# Side-chain replacements in a minibinder against TonB

The target is the C-terminal part of a Chryseobacterium TonB protein. Its binding site joins a helix, around residues I50 to S57, to a neighbouring strand, around R127 to N133.

Target sequence: MKKLFVIIILMGFGKVFSQETVSFKQENINTDDKIYTEADKIPEYPGGMIVFQKSFSQAFNKNNISETGDLSTEAQFVVSKEGFITEVKTLGYSRSLNQEVERAIKAVKEKWVPAEIKGKPINFRFRLPVKMNIP

Starting 70-residue binder: EEEEVEEVEEEVEASSEEEMKAAKEKAEEKAEEKAREYKKKGYIYMMPILPPELKKGKYKFPVVLIRFAN

The predicted pose of the binder on its target:
Amino acid sequence: MKKLFVIIILMGFGKVFSQETVSFKQENINTDDKIYTEADKIPEYPGGMIVFQKSFSQAFNKNNISETGDLSTEAQFVVSKEGFITEVKTLGYSRSLNQEVERAIKAVKEKWVPAEIKGKPINFRFRLPVKMNIP
Amino acid sequence: EEEEVEEVEEEVEASSEEEMKAAKEKAEEKAEEKAREYKKKGYIYMMPILPPELKKGKYKFPVVLIRFAN
């Protein structure tokens, strides 16, 4: 009889602690998923935007482009608040250029330093005009 | 097939959005003029659209030009 009373007290006490732990974990669920086009700090590729653009150019294969002459598109991609590219799209007339630009952006794999507003990381949409001439 | 990578960086003084837009257009013109030197081999030209960073009234336009090798 005396040992049974002690067990009941311990089980009740354990439940209280478990509920407090669960409440703490739920606090981390809902963060801002808005995609921004302005920020206090823009996303930074390791070594800077020039290094990103050079890495893109090294991944880019002009032999996948079916047209010649002057071509253009605008790439838009999101750098997430976690530092990863999550959305890639292109706004241009050439399907082969669009597909290759999207492929080459996705092939650049280093983790970014995310954009910030008031010291907090945010999702940020880059716009990258791409113009080319293929003789 | 070899690629040549060239950076075109234009630094301009601007104190308003209108001046910044004009400066961006001027940087684009310089980059395009330099790109015409690559006509024989073709090129890629990229200029990210970035919010301006004003330091002492200056803004930098990171432009990458890549010449295709034969």

The binder's second strand initially paired with that target strand, while its first and fourth strands faced the helix. All structures and binding outcomes here were computed, not measured.

## Trial 1: E1S and E7V

With E1S and E7V in place, the target was predicted to be engaged far better than by the starting design. Loop position 1 had no stable contact either way. On the first strand, valine gave up glutamate's salt bridge to target K54 but still touched I50, a suitable nonpolar partner. The binder also shifted, and its K39 formed a salt bridge with target D70, so the gain may reflect the new placement. This variant became the current lead.

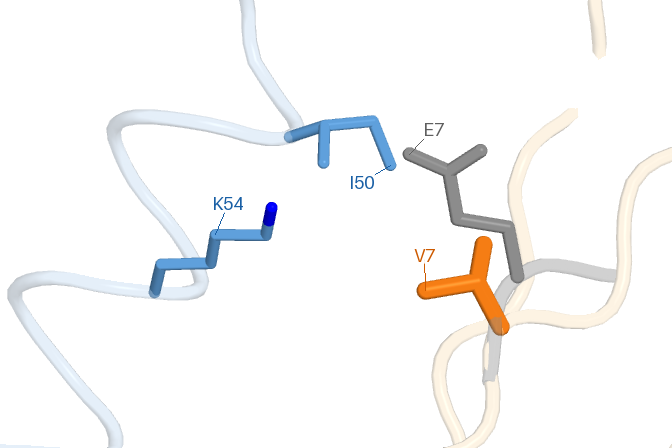
E7V beside target I50 and K54, with the old side chain gray, the new one orange and target residues blue. Throughout, dashed lines are the polar contacts of just the one model drawn; some don't hold up in repeat predictions, and the text doesn't count them.

## Trial 2: E3Q and V64Y

Predicted binding strength for the E3Q and V64Y variant was lower than for the current lead. Loop glutamine 3 hydrogen-bonded to the target backbone at S57, Q58 and F60. On the fourth strand, tyrosine kept valine's contact with target Q53, reached K54 and bonded to the I50 backbone. However, the salt bridge to D70 and a backbone bond to P129 disappeared, possibly outweighing these additions. The pair was dropped.

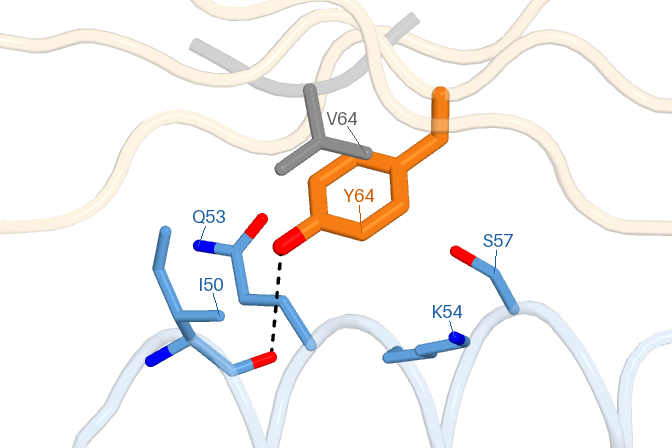
V64Y with target I50, Q53, K54 and S57.

## Trial 3: S1E and P48N

S1E and P48N strengthened predicted binding. Restored E1 remained free of steady contacts. In the second strand, proline had only grazed the target, whereas asparagine lay against target Q53 and hydrogen-bonded to it, a natural pairing of amides. The binder moved again, bringing its F68 against target M132. Either contact might have helped, and both replacements were kept.

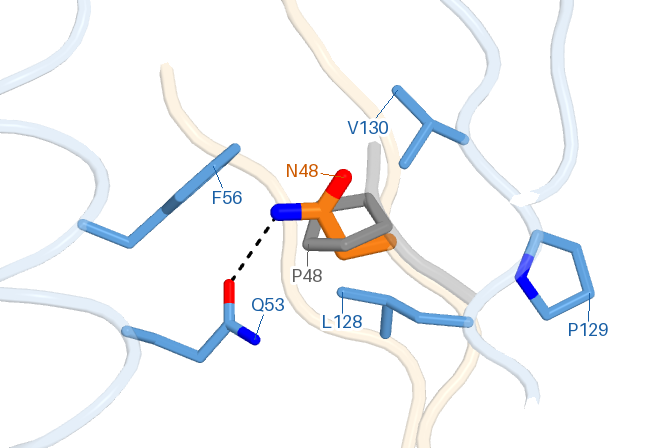
P48N with target Q53, F56 and L128 to V130, the old binder overlaid on the new pose.

## Trial 4: G57H and F68A

Following G57H and F68A, the binder was predicted to bind far more weakly. Loop position 57 had no lasting contact before or after. The ring of loop residue F68 had rested against target F60, K62 and M132; alanine lost those contacts, and the binder shifted. Uncovering this largely hydrophobic patch was the likelier cause, though replacing a flexible glycine can also strain a loop. Neither was retained.

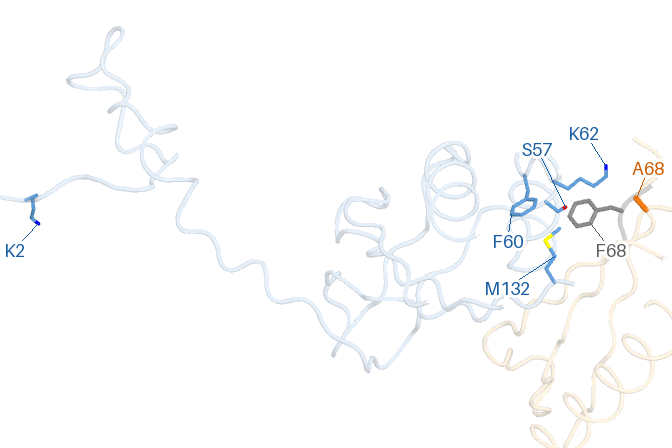
F68A with target K2, S57, F60, K62 and M132.

## Trial 5: E10V and K34R

For E10V and K34R, predicted binding improved on the current lead. Neither position, in the first strand and the helix respectively, touched the target consistently before or after. The binder resettled with its E3 against target S57 and its V5 against K54. Any benefit was presumably indirect, perhaps because valine suits a strand. Both were carried forward.

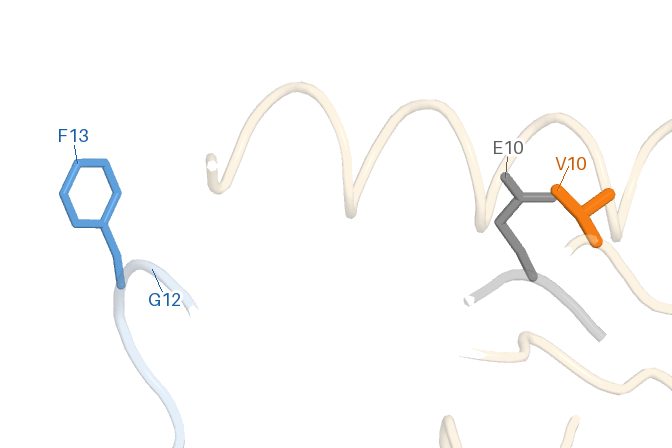
E10V with target G12 and F13.

## Trial 6: M46W and Y59R

With M46W and Y59R in place, modelled engagement was far worse than for the current lead. From the second strand, M46 had nestled against target F56, F60 and V130. Tryptophan kept these, added M132 and hydrogen-bonded to S57, but contacts elsewhere with target I50, K54 and I134 were lost. The rigid ring may have been too bulky to let the binder seat properly. Position 59, on the fourth strand, made no steady contact in either form. Both were discarded.

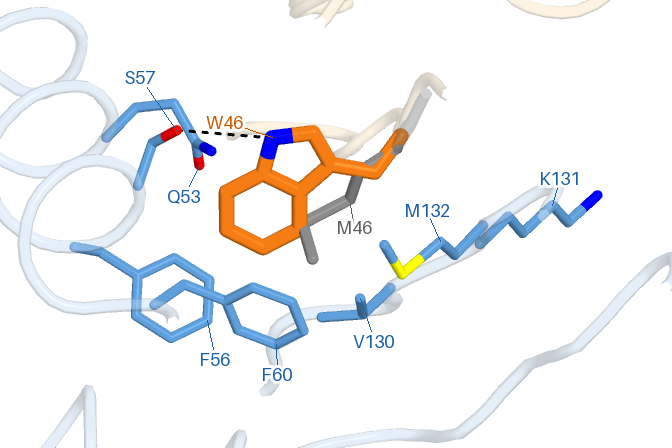
M46W with target Q53, F56, S57, F60 and V130 to M132.

## Trial 7: E3V and A14I

Computed binding strength for the E3V and A14I variant was about level with the current lead. Valine still touched target S57 without glutamate's hydrogen bond, suggesting that this bond was dispensable. Loop position 14 stayed out of the interface, and the lead was unchanged.

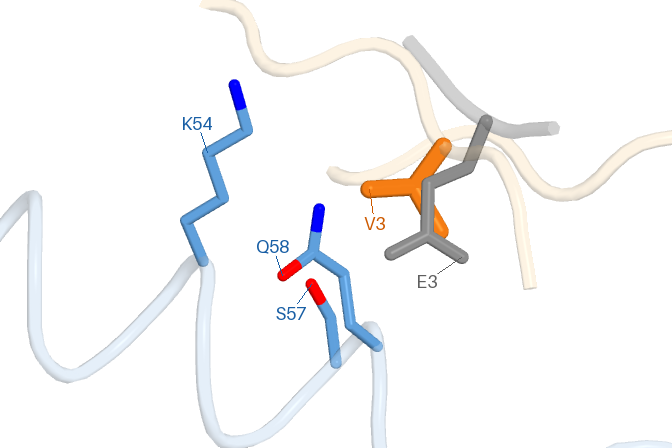
E3V with target K54, S57 and Q58.

## Trial 8: I49L and F68Y

I49L and F68Y weakened predicted binding. In the second strand, leucine preserved isoleucine's contact and backbone bond with target P129. Tyrosine 68 held on to target K62 and M132 but lost F60, while binder A69 lost its bond to K62. The added hydroxyl may have fitted poorly in this nonpolar spot. The pair was set aside.

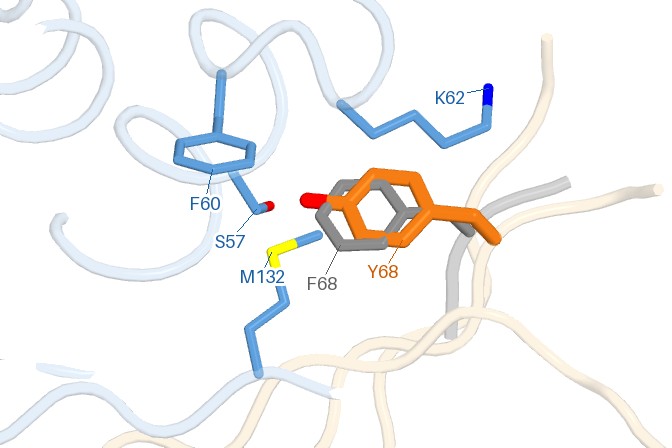
F68Y with target S57, F60, K62 and M132.

## Trial 9: S15E and L54G

Following S15E and L54G, the binder was expected to bind more weakly. Neither loop position 15 nor third-strand position 54 had a steady target contact before or after, yet binder I49 came away from target P129. Glycine often destabilizes strands, which might have loosened this edge. The lead stood.

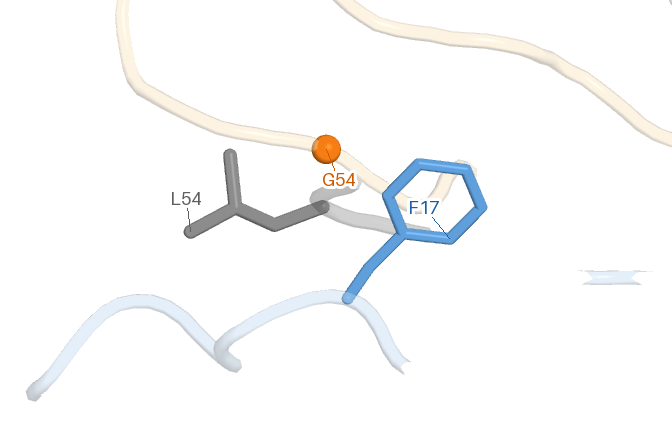
L54G with target F17, the old binder overlaid on the new pose.

## Trial 10: E3L and K39T

For E3L and K39T, predicted binding deteriorated. Leucine lay against target S57 and Q58 without glutamate's hydrogen bond. In the binder's helix, short, neutral threonine lost lysine's salt bridge to target D70 and only brushed N133. Binder I49 also left P129. Since position 3 had tolerated valine, losing the lysine seemed the likelier cause. Neither replacement was kept.

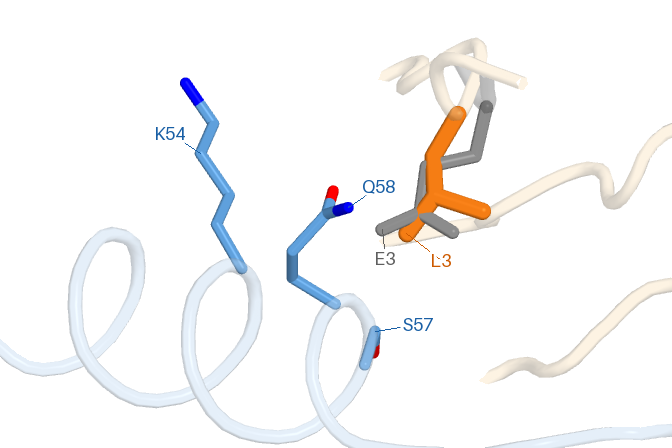
E3L with target K54, S57 and Q58.

## Trial 11: Y59W and A69V

With Y59W and A69V in place, the target was predicted to be engaged about as well as by the current lead. Tryptophan, like tyrosine, found no stable target partner. Loop valine 69 lost alanine's backbone hydrogen bond to target K62, apparently at little cost. The lead stayed as it was.

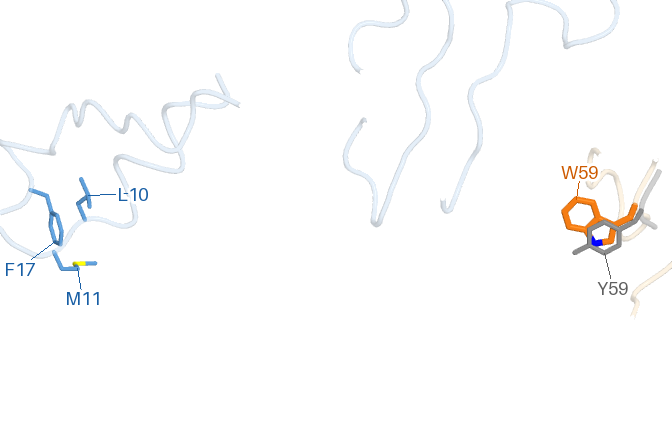
Y59W with target L10, M11 and F17.

## Trial 12: Y43A and L54F

Modelled binding strength for the Y43A and L54F variant was lower than for the current lead. Loop position 43 only skimmed target N133 and P135 in either form, and position 54 remained outside the interface. The contacts did not explain the decline, and both were dropped.

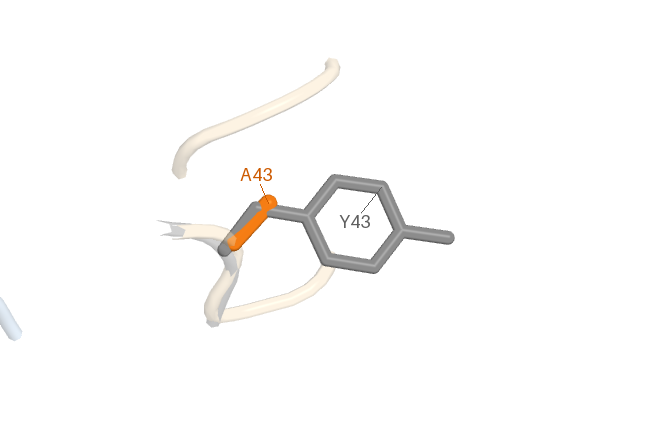
Y43A, with no target residue close enough to be drawn.

## Trial 13: E1A and Y59L

E1A and Y59L weakened predicted binding. Neither position held a target contact before or after. Elsewhere, binder N48 gained a bond to the target P129 backbone, but I49 lost its own, and contacts with target N133 and I134 lapsed. The effect was probably indirect, and the pair was not adopted.

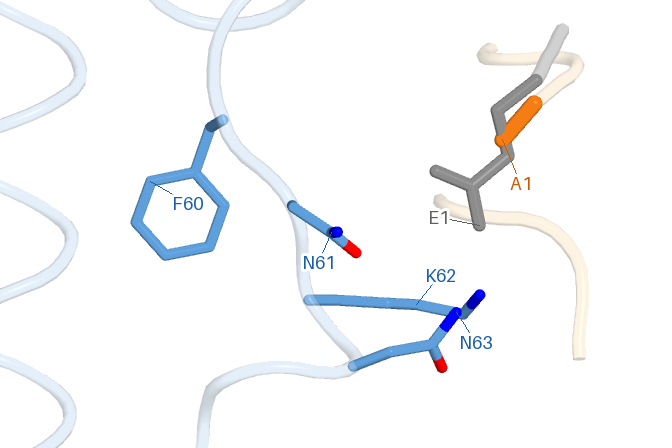
E1A with target F60, N61, K62 and N63.

## Trial 14: E1I and M46F

Following E1I and M46F, the binder was predicted to bind far more weakly. Position 1 again had no steady partner. Phenylalanine 46 kept target F56 and F60 and reached S57 and M132, but lost V130, while binder F68 parted from M132. As with tryptophan, a rigid ring seemed to fit less well than flexible methionine, though neither was tested alone. Both replacements were discarded.

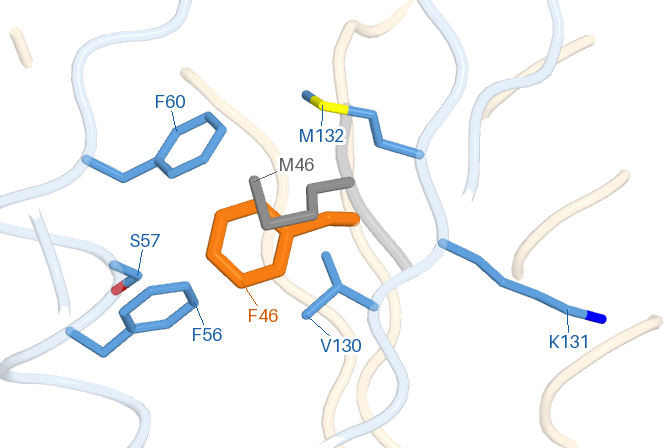
M46F with target F56, S57, F60 and V130 to M132.

## Trial 15: I49L and P51H

For I49L and P51H, predicted binding improved on the current lead. Leucine again preserved the interactions with target P129. In the following loop, histidine kept proline's contacts with target I42 and F126 and added F124, plausibly because its ring suited these aromatic neighbours. That made P51H the likelier contributor, although it was not isolated. Both were carried forward.

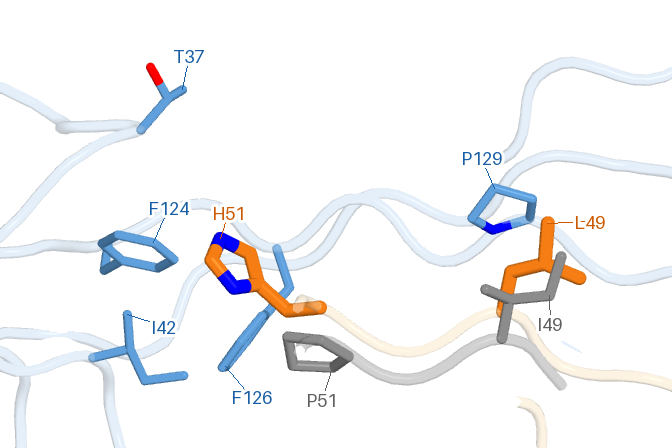
P51H and I49L with target T37, I42, F124, F126 and P129.

## Trial 16: E3H and S15E

With E3H and S15E in place, modelled engagement roughly matched the current lead. Histidine stayed against target S57 and Q58 without glutamate's hydrogen bonds, again suggesting that they mattered little. Position 15 remained uninvolved, and the lead was retained.

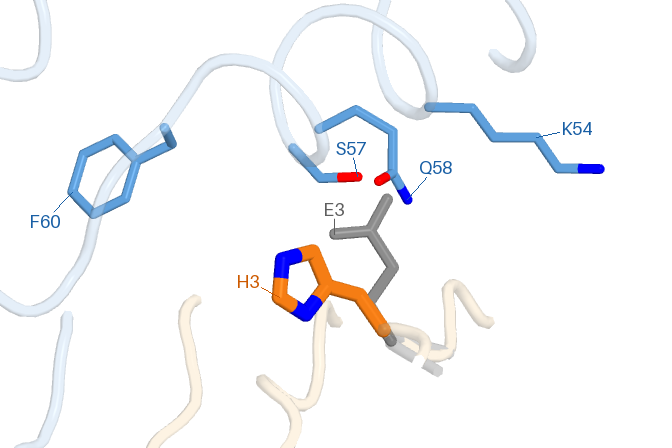
E3H with target K54, S57, Q58 and F60.

## The resulting design

The best design came from trial 15 and carried E7V, E10V, K34R, P48N, I49L and P51H. It had a confidently modelled interface and was predicted to bind far better than the starting design.

Final sequence: EEEEVEVVEVEVEASSEEEMKAAKEKAEEKAEERAREYKKKGYIYMMNLLHPELKKGKYKFPVVLIRFAN

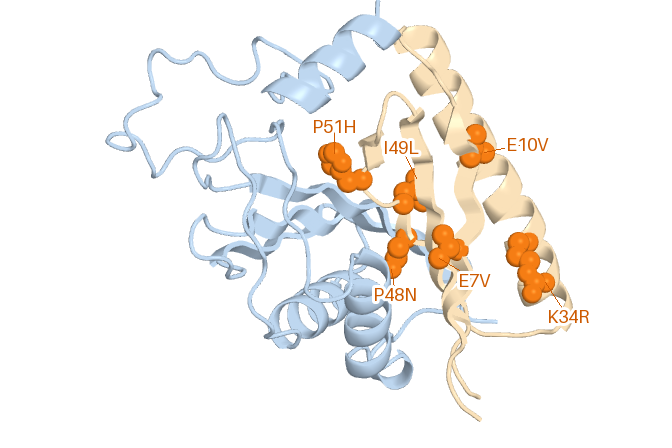
The whole final complex, with the target pale blue, the binder pale orange and side chains that differ from the start as orange spheres.

## What this target wants from a binder

The predictions favored a strand paired with the target's edge, with binder Y45, M47 and L49 making backbone bonds to target N133, K131 and P129. Beside it, they favored flexible methionine at binder position 46 against target F56, F60 and V130, and phenylalanine at 68 against target F60, K62 and M132.

Around this core, the favored binder had valine at 7 for target I50, an amide at 48 for Q53, histidine at 51 for F124 and F126, and lysine at 39 for D70. Position 3 tolerated valine or histidine.

Because replacements came in pairs, these preferences remain inferences. The predictions argued against aromatic rings at 46, alanine or tyrosine at 68, and losing the lysine at 39. They also warned against treating extra local contacts as progress when the rest of the interface loosened.